# Shaping a nanobody against an EthD domain-containing protein

The target was an EthD domain-containing protein from Chloroflexota.

Target sequence: MIKTIALAHRKPGLTREEYSKYWLETHAPLAARLIPYVKRYVQNHFVEVPGMEYEGDGIVEMWYDDIQSWQKSRDVVMSNKELAMDAANFVKMKAGNFWVVEEHVILDKMNKK

Starting nanobody, numbered sequentially along the chain: AVQLQASGGGFVQPGGSLRLSCAASGFTVNDYSMGWFRQAPGKEREFVSSIGAKSDVTNYADSVKGRFTISRDNSKNTVYLQMNSLRAEDTATYYCAKGFSWLFSLNVDYWGQGTQVTVSS

Modelled complex:
């Protein structure tokens, strides 16, 4: 299983609150419906912590079975007009802001009862 | 071998027009997202415009919207940037890029050589 991680920058003129609302309420249902082969889709909305400054405004994570599944998803997403037009409403396009990674879970106590 | 050759830059007065060309070899431009970026001295390379693979979806930076038009001619394997109503702040080296869109990123596989655009009185 592999994961993609992408750093998002909000469109100039939006507040972080406007950006986060659009991403979660408008873009997310569209992306969840239109992006094929993804096994898990997570949005990370940055929280303000005194003394911390961030590059960008959020991180999106997507899990795939393997690189081939991601490459097929990428080819569909790359030519999807509806996704591209919706993204233009709240994000600024940038170069070189995503990574394909192998995830290694070292500790997991989240589901303990 | 992948090559991108940008041309059409030059010296122009404010309010003038230029058309940049990006001739590609080693791949079919219609199969990829193609884009234009620019870099002024001492500044980060910034996104200008892109055109999507097969879909003709275009995107523009807010600062150029309404003045610049990206287009693709598949018979010549070439991407263009028509720049109208040029301003001094458009002065930069312009780069053609080949890549693919993933989420919020144009992931550039290959950068072309830059072409200089200078807008001055």
């Amino acid at each position: 299983m592999i994961k993609t991680i992408a750093l998002a920058h909000r469109k100039p003129g939006l507040t972080r609150e406007e950006y986060s609302k659009y991403w979660l309420e408008t873009h997310a249902p569209l992306a969840a419906r239109l992006i094929p082969y993804v096994k898990r889709y997570v949005q990370n909305h940055f929280v303000e912590v005194p003394g911390m400054e961030y590059e960008g405004d959020g991180i999106v994570e997507m899990w795939y079975d393997d690189i081939q599944s991601w490459q097929k998803s990428r080819d569909v997403v790359m030519s999807n007009k509806e996704l591209a037009m919706d993204a233009a409403n709240f994000v600024k396009m940038k170069a070189g802001n995503f990574w394909v990674v192998e995830e290694h879970v070292i500790l997991d106590k989240m589901n303990k009862k | 071998a992948v090559q991108l050759q940008a041309s059409g830059g030059g010296f122009v007065q404010p309010g003038g027009s230029l058309r940049l060309s990006c001739a590609a070899s080693g791949f079919t431009v219609n199969d990829y997202s193609m884009g234009w970026f620019r870099q002024a001295p001492g500044k980060e390379r910034e996104f200008v415009s892109s055109i999507g693979a097969k879909s003709d979806v275009t995107n523009y930076a807010d600062s150029v919207k309404g003045r610049f038009t990206i287009s693709r001619d598949n018979s010549k394997n070439t991407v263009y940037l028509q720049m109208n109503s040029l301003r001094a702040e458009d002065t930069a080296t312009y780069y053609c890029a080949k890549g693919f869109s993933w989420l919020f990123s144009l992931n550039v596989d290959y950068w072309g050589q830059g072409t200089q655009v200078t807008v001055s009185s």

All structures here were computed, and the binding outcomes are predictions drawn from them rather than measurements.

## The aromatic residues of CDR3

The first variant, F100W in the nanobody's CDR3 loop, was predicted to bind better than the start and became the baseline, the design that subsequent variants were built on and compared with. Phe100 had rested against the target's Trp70, Arg74, Met78 and Phe98, and in this model tryptophan kept all but Met78. Its broader ring may have better suited the aromatic side chains and the long arginine, although contacts also shifted elsewhere.

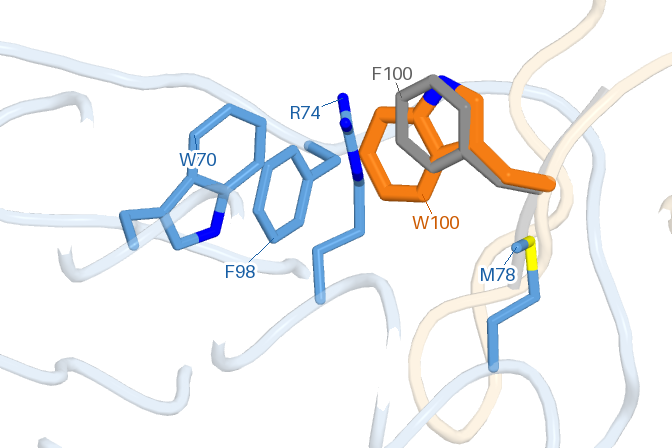
F100W beside target Trp70, Arg74, Met78 and Phe98, with the old side chain gray, the new one orange and target residues blue. The close-ups each come from a single predicted structure, whose polar contacts are dashed; the discussion ignores those that don't recur across predictions.

Further along CDR3, F104I was expected to reduce affinity. Phe104 had touched the target's strand residues Ala6, Ala8 and Val60 and its loop residue Val91, while forming a backbone hydrogen bond with target Lys94. Isoleucine lost both Val60 and that bond, suggesting that a shorter, branched side chain could not span the site.

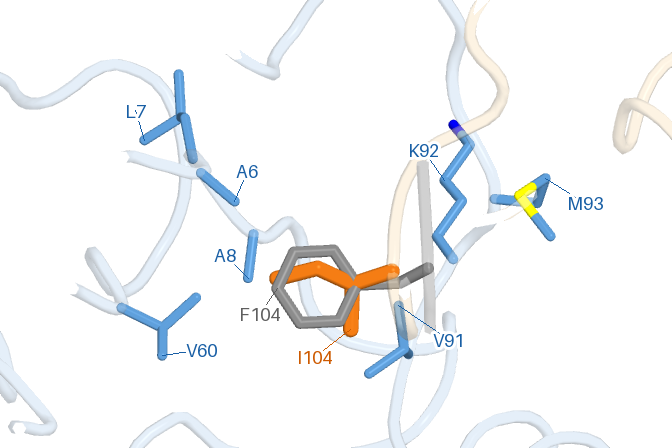
F104I with target Ala6, Ala8, Val60 and Val91.

At the same position, F104W was predicted to bind better and was carried forward. Tryptophan preserved the phenylalanine's contacts and added a hydrogen bond to the backbone of target Leu7. An indole offers a wide nonpolar face along with an NH donor, a plausible match for small hydrophobic residues beside an accessible backbone.

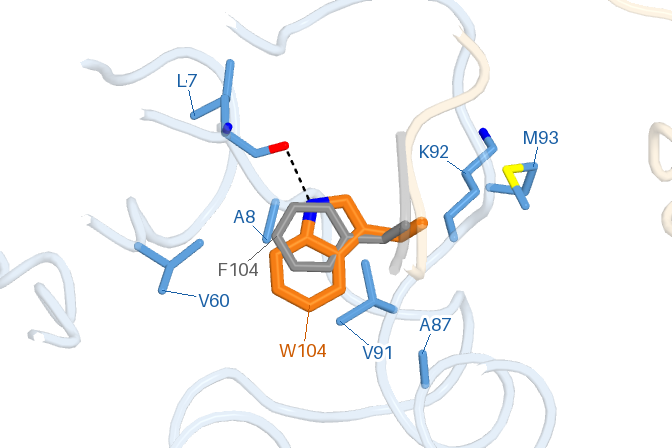
F104W with target Leu7, Ala8, Val60 and Val91.

## CDR2 and CDR3 along the target's helices and loops

In CDR2, K54H was expected to reduce affinity. The binder's Lys54 had only grazed target Ser79, and histidine found no lasting partner. So small a change in contacts did little to explain the result.

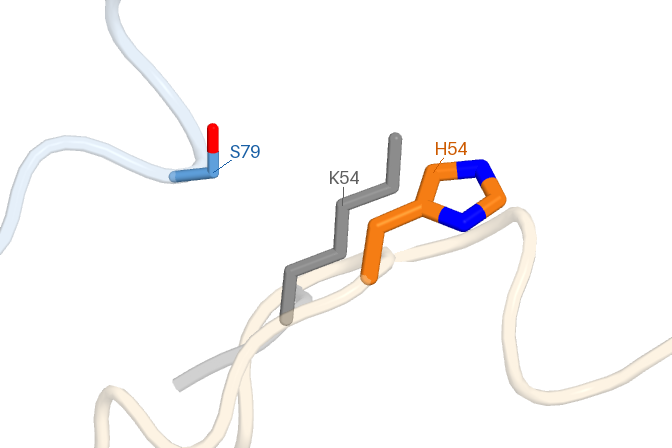
K54H near target Ser79.

The nearby replacement V57D was predicted to bind far worse. Val57 had leaned against target Lys81, but the variant could not be placed reliably on the target, leaving its contacts unknown. Aspartate might look like a natural partner for lysine, yet much of a lysine is hydrocarbon, and valine may have relied on that nonpolar stretch.

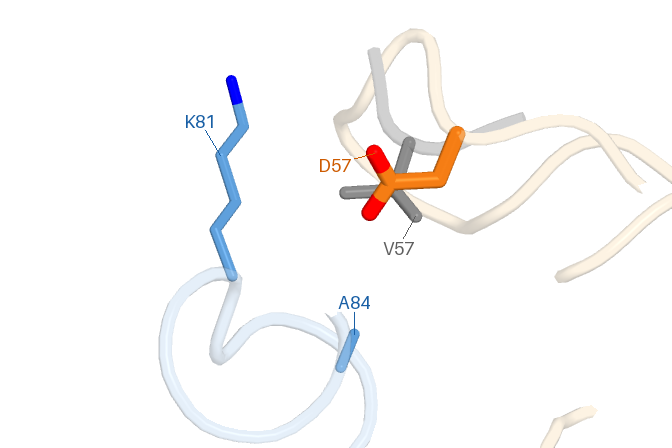
V57D near target Lys81 and Ala84.

Back in CDR3, L103V was expected to reduce affinity. Leu103 had nestled against the target's helical residues Val77 and Leu83, whereas valine only brushed them and their surroundings. Being a carbon shorter, it probably lacked the reach.

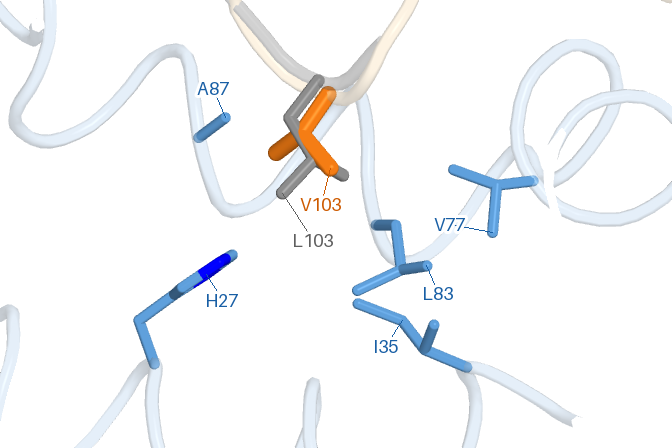
L103V with target His27, Val77, Leu83 and Ala87.

The CDR2 variant N59I was predicted to bind worse. Both side chains lay against Met93 in a target loop, and the binder's Trp111 even gained a contact with target Ala95. The contacts offered no clear reason for the decline.

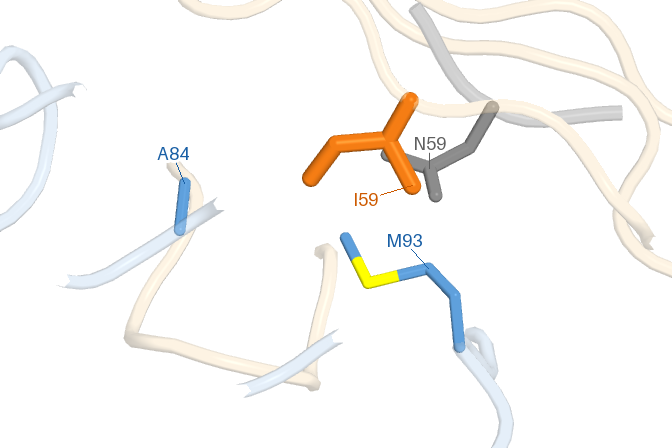
N59I with target Ala84 and Met93.

Another replacement in CDR2, K54N, was expected to reduce affinity. Like histidine, asparagine gave up the faint touch on target Ser79. Lysine's length or positive charge may have mattered, since both replacements sacrificed them, but no salt bridge supported that reading.

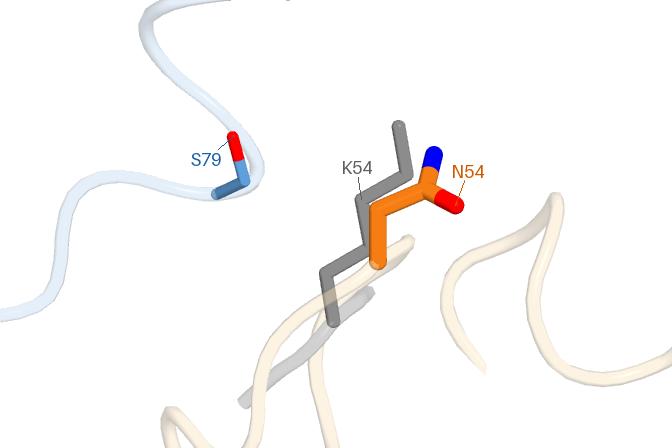
K54N near target Ser79.

## Where CDR3 meets the target's backbone

With S105H, the nanobody was predicted to bind far worse. Ser105 had formed a hydrogen bond to the backbone of target Gly96. Histidine kept it, added one to the backbone of target Leu7 and touched target Asn97. However, the binder's Trp102 traded target Ala6 and Val60 for Tyr64 and Arg74, and its Asn59 lost target Met93. The bulkier ring may have displaced the loop at a cost that the new bond could not repay.

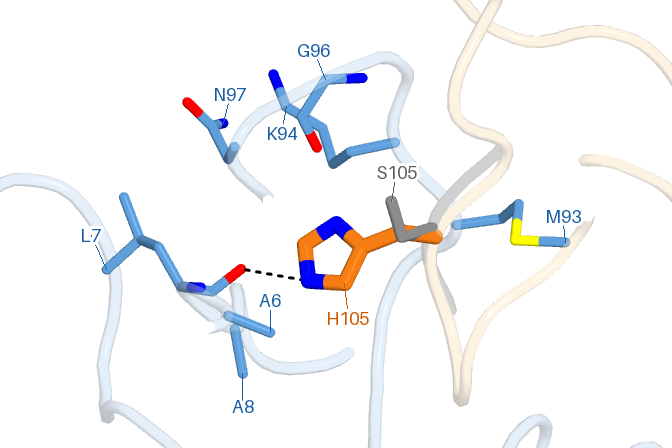
S105H with target Leu7, Gly96 and Asn97.

Next door, L106F was expected to enhance affinity, and it joined the baseline. Leucine and phenylalanine made the same backbone-to-backbone hydrogen bonds with target Lys94 and Gly96, so the contacts did not account for the gain. One possibility is that the ring steadied CDR3 itself.

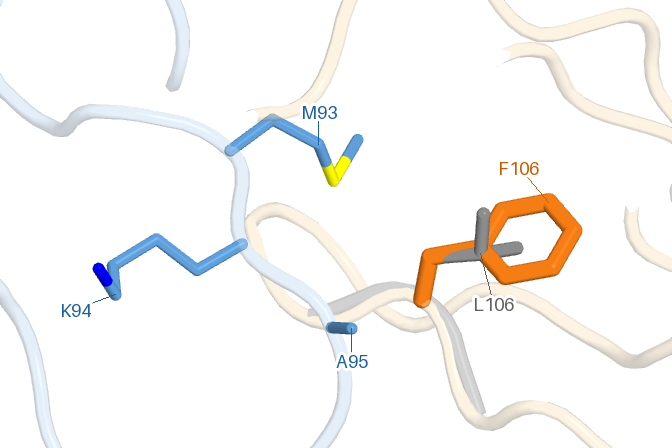
L106F beside target Met93, Lys94 and Ala95.

## Around the target's Val77 and Met78

The CDR3 replacement L103G was predicted to bind worse than this new baseline. Without a side chain, the leucine's packing against target Val77 and Leu83 gave way to glancing contacts with Val77, Ala87 and Met93. As with valine, lost reach was a likely cause, and glycine may also have loosened the loop.

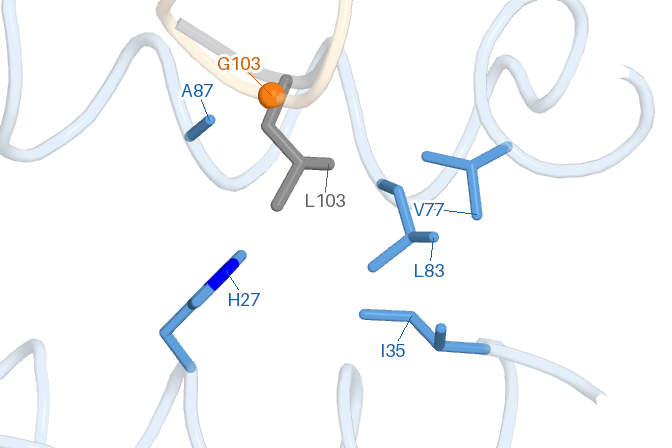
L103G with target Val77, Leu83 and Ala87.

L103M was expected to leave affinity about the same, so leucine stayed. Methionine held on to target Leu83 and exchanged Val77 for Ile35. A flexible hydrophobic chain of similar size apparently filled the space about as well.

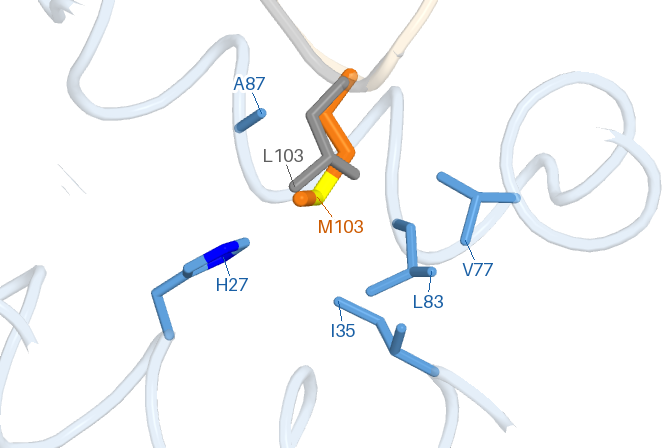
L103M with target Ile35, Val77 and Leu83.

In CDR2, A53P was predicted to bind better and was kept. Alanine and proline both sat against Met78 on a target helix. With no new partner to explain the gain, proline's ring may have fitted the methionine more closely or held CDR2 in a favorable shape.

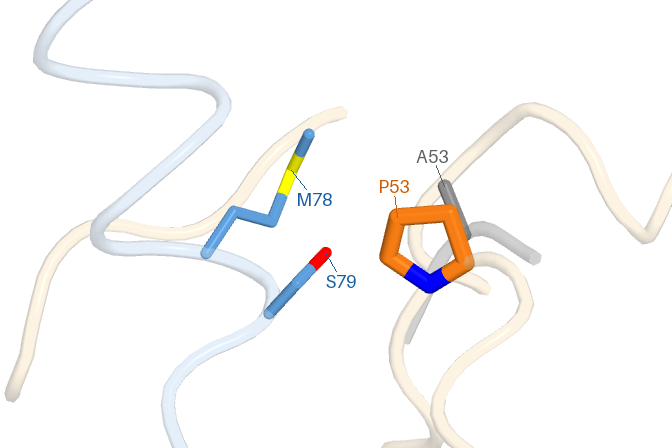
A53P beside target Met78 and Ser79.

The CDR3 variant W102Y was expected to reduce affinity. Trp102 had bridged the target's strand residues Ala6, Val60, Met62 and Phe98 and its helical Val77. Tyrosine gained a hydrogen bond to target Tyr64 and a contact with Arg74, but lost Ala6, Val60 and Met62, while the binder's Leu103 lost target Leu83. The polar bond seemed a poor trade for that hydrophobic packing.

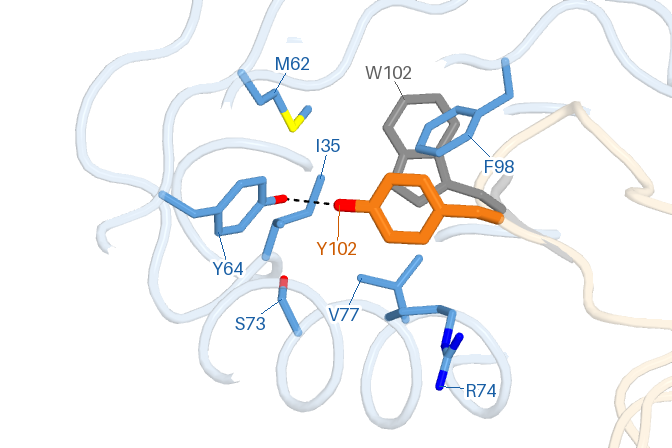
W102Y with target Met62, Tyr64, Arg74, Val77 and Phe98.

One position along, L103W was predicted to bind worse. Tryptophan kept target Leu83, lost Val77 and spread onto His27, Ala31, Ile35, Tyr41, Val60 and Met62. Meanwhile, the binder's Trp102 lost target Ala6 and Val60, and Trp104 also lost Ala6. A large ring between these tryptophans probably crowded them out of their preferred positions.

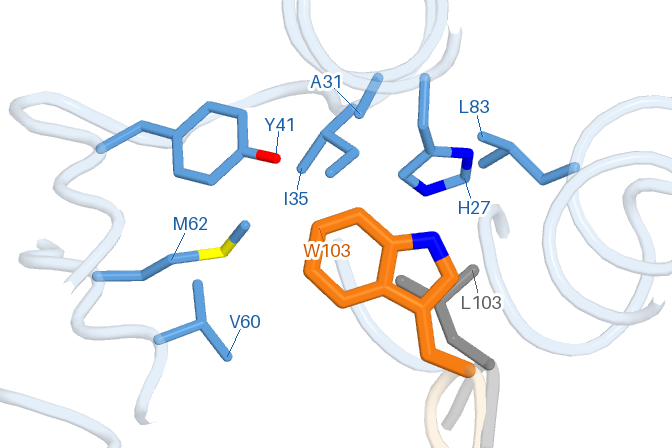
L103W with target His27, Ala31, Ile35, Tyr41, Val60, Met62 and Leu83.

In CDR2 again, P53L was expected to reduce affinity. Leucine met target Met78 just as proline had, so the contacts did not distinguish them. That both the smaller alanine and the larger leucine trailed proline suggested a role for its compact, constrained ring.

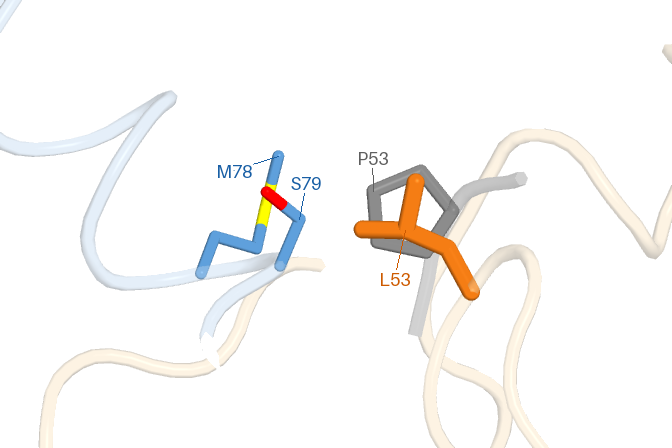
P53L beside target Met78 and Ser79.

P53E, at the same site, was predicted to bind worse. Glutamate gave up target Met78 for a salt bridge with Arg74, which also brought it near the like charge of Asp75. New hydrogen bonds appeared elsewhere, but the binder's Trp100 lost the Met78 contact it had in the baseline, and Trp102 lost target Ala6 and Val60. Repulsion and disturbed packing may have outweighed the polar gains.

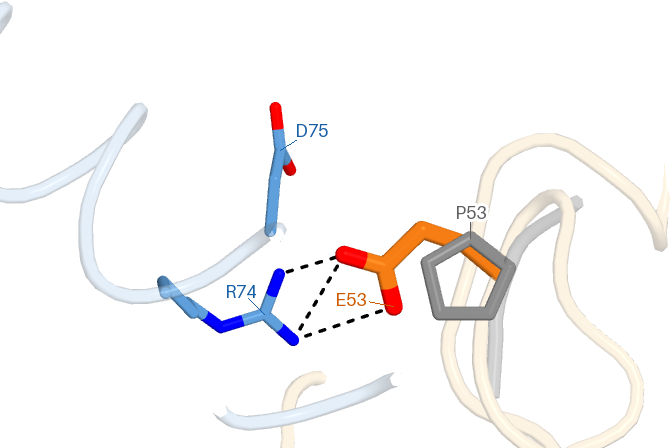
P53E with target Arg74 and Asp75, with the old binder laid onto the new pose.

## The interface as a whole

The best design carried A53P/F100W/F104W/L106F. It was predicted to bind far better than the start, and its interface was modeled with confidence.

Final sequence: AVQLQASGGGFVQPGGSLRLSCAASGFTVNDYSMGWFRQAPGKEREFVSSIGPKSDVTNYADSVKGRFTISRDNSKNTVYLQMNSLRAEDTATYYCAKGWSWLWSFNVDYWGQGTQVTVSS

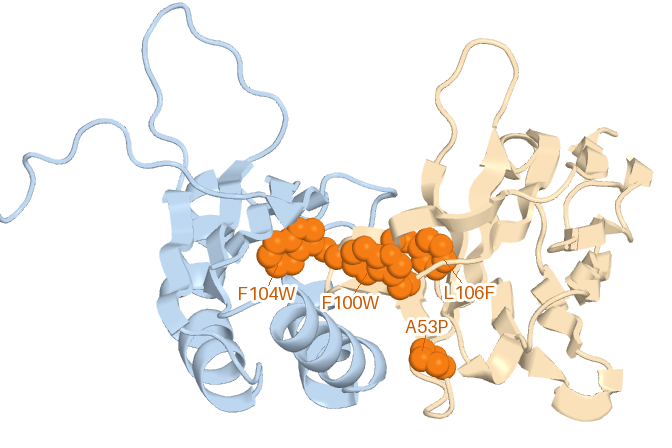
The final complex, with the target pale blue, the binder pale orange and the side chains that differ from the start as orange spheres.

The predictions favored a hydrophobic CDR3 with each side chain sized to its site. Tryptophan was preferred at binder position 100 against target Trp70, Arg74, Met78 and Phe98, at 102 between the strands and Val77, and at 104, where it also bonded to the target's Leu7 backbone. Position 103 did best with a medium chain such as leucine or methionine. A small serine at 105 and phenylalanine at 106 suited the stretch that bonded to the target's backbone at Lys94 and Gly96.

In CDR2, the models favored proline at 53 against target Met78, valine at 57 against Lys81, and keeping the binder's Lys54 and Asn59. The framework's Phe37 and Phe47 covered target Ala95 and Met93 but were never varied. The predictions argued against acidic residues at 53 or 57, smaller side chains at 102 through 104, and bulky rings at 103 or 105. New hydrogen bonds and salt bridges did not pay off when they came at the expense of Trp102's packing on the target's strands.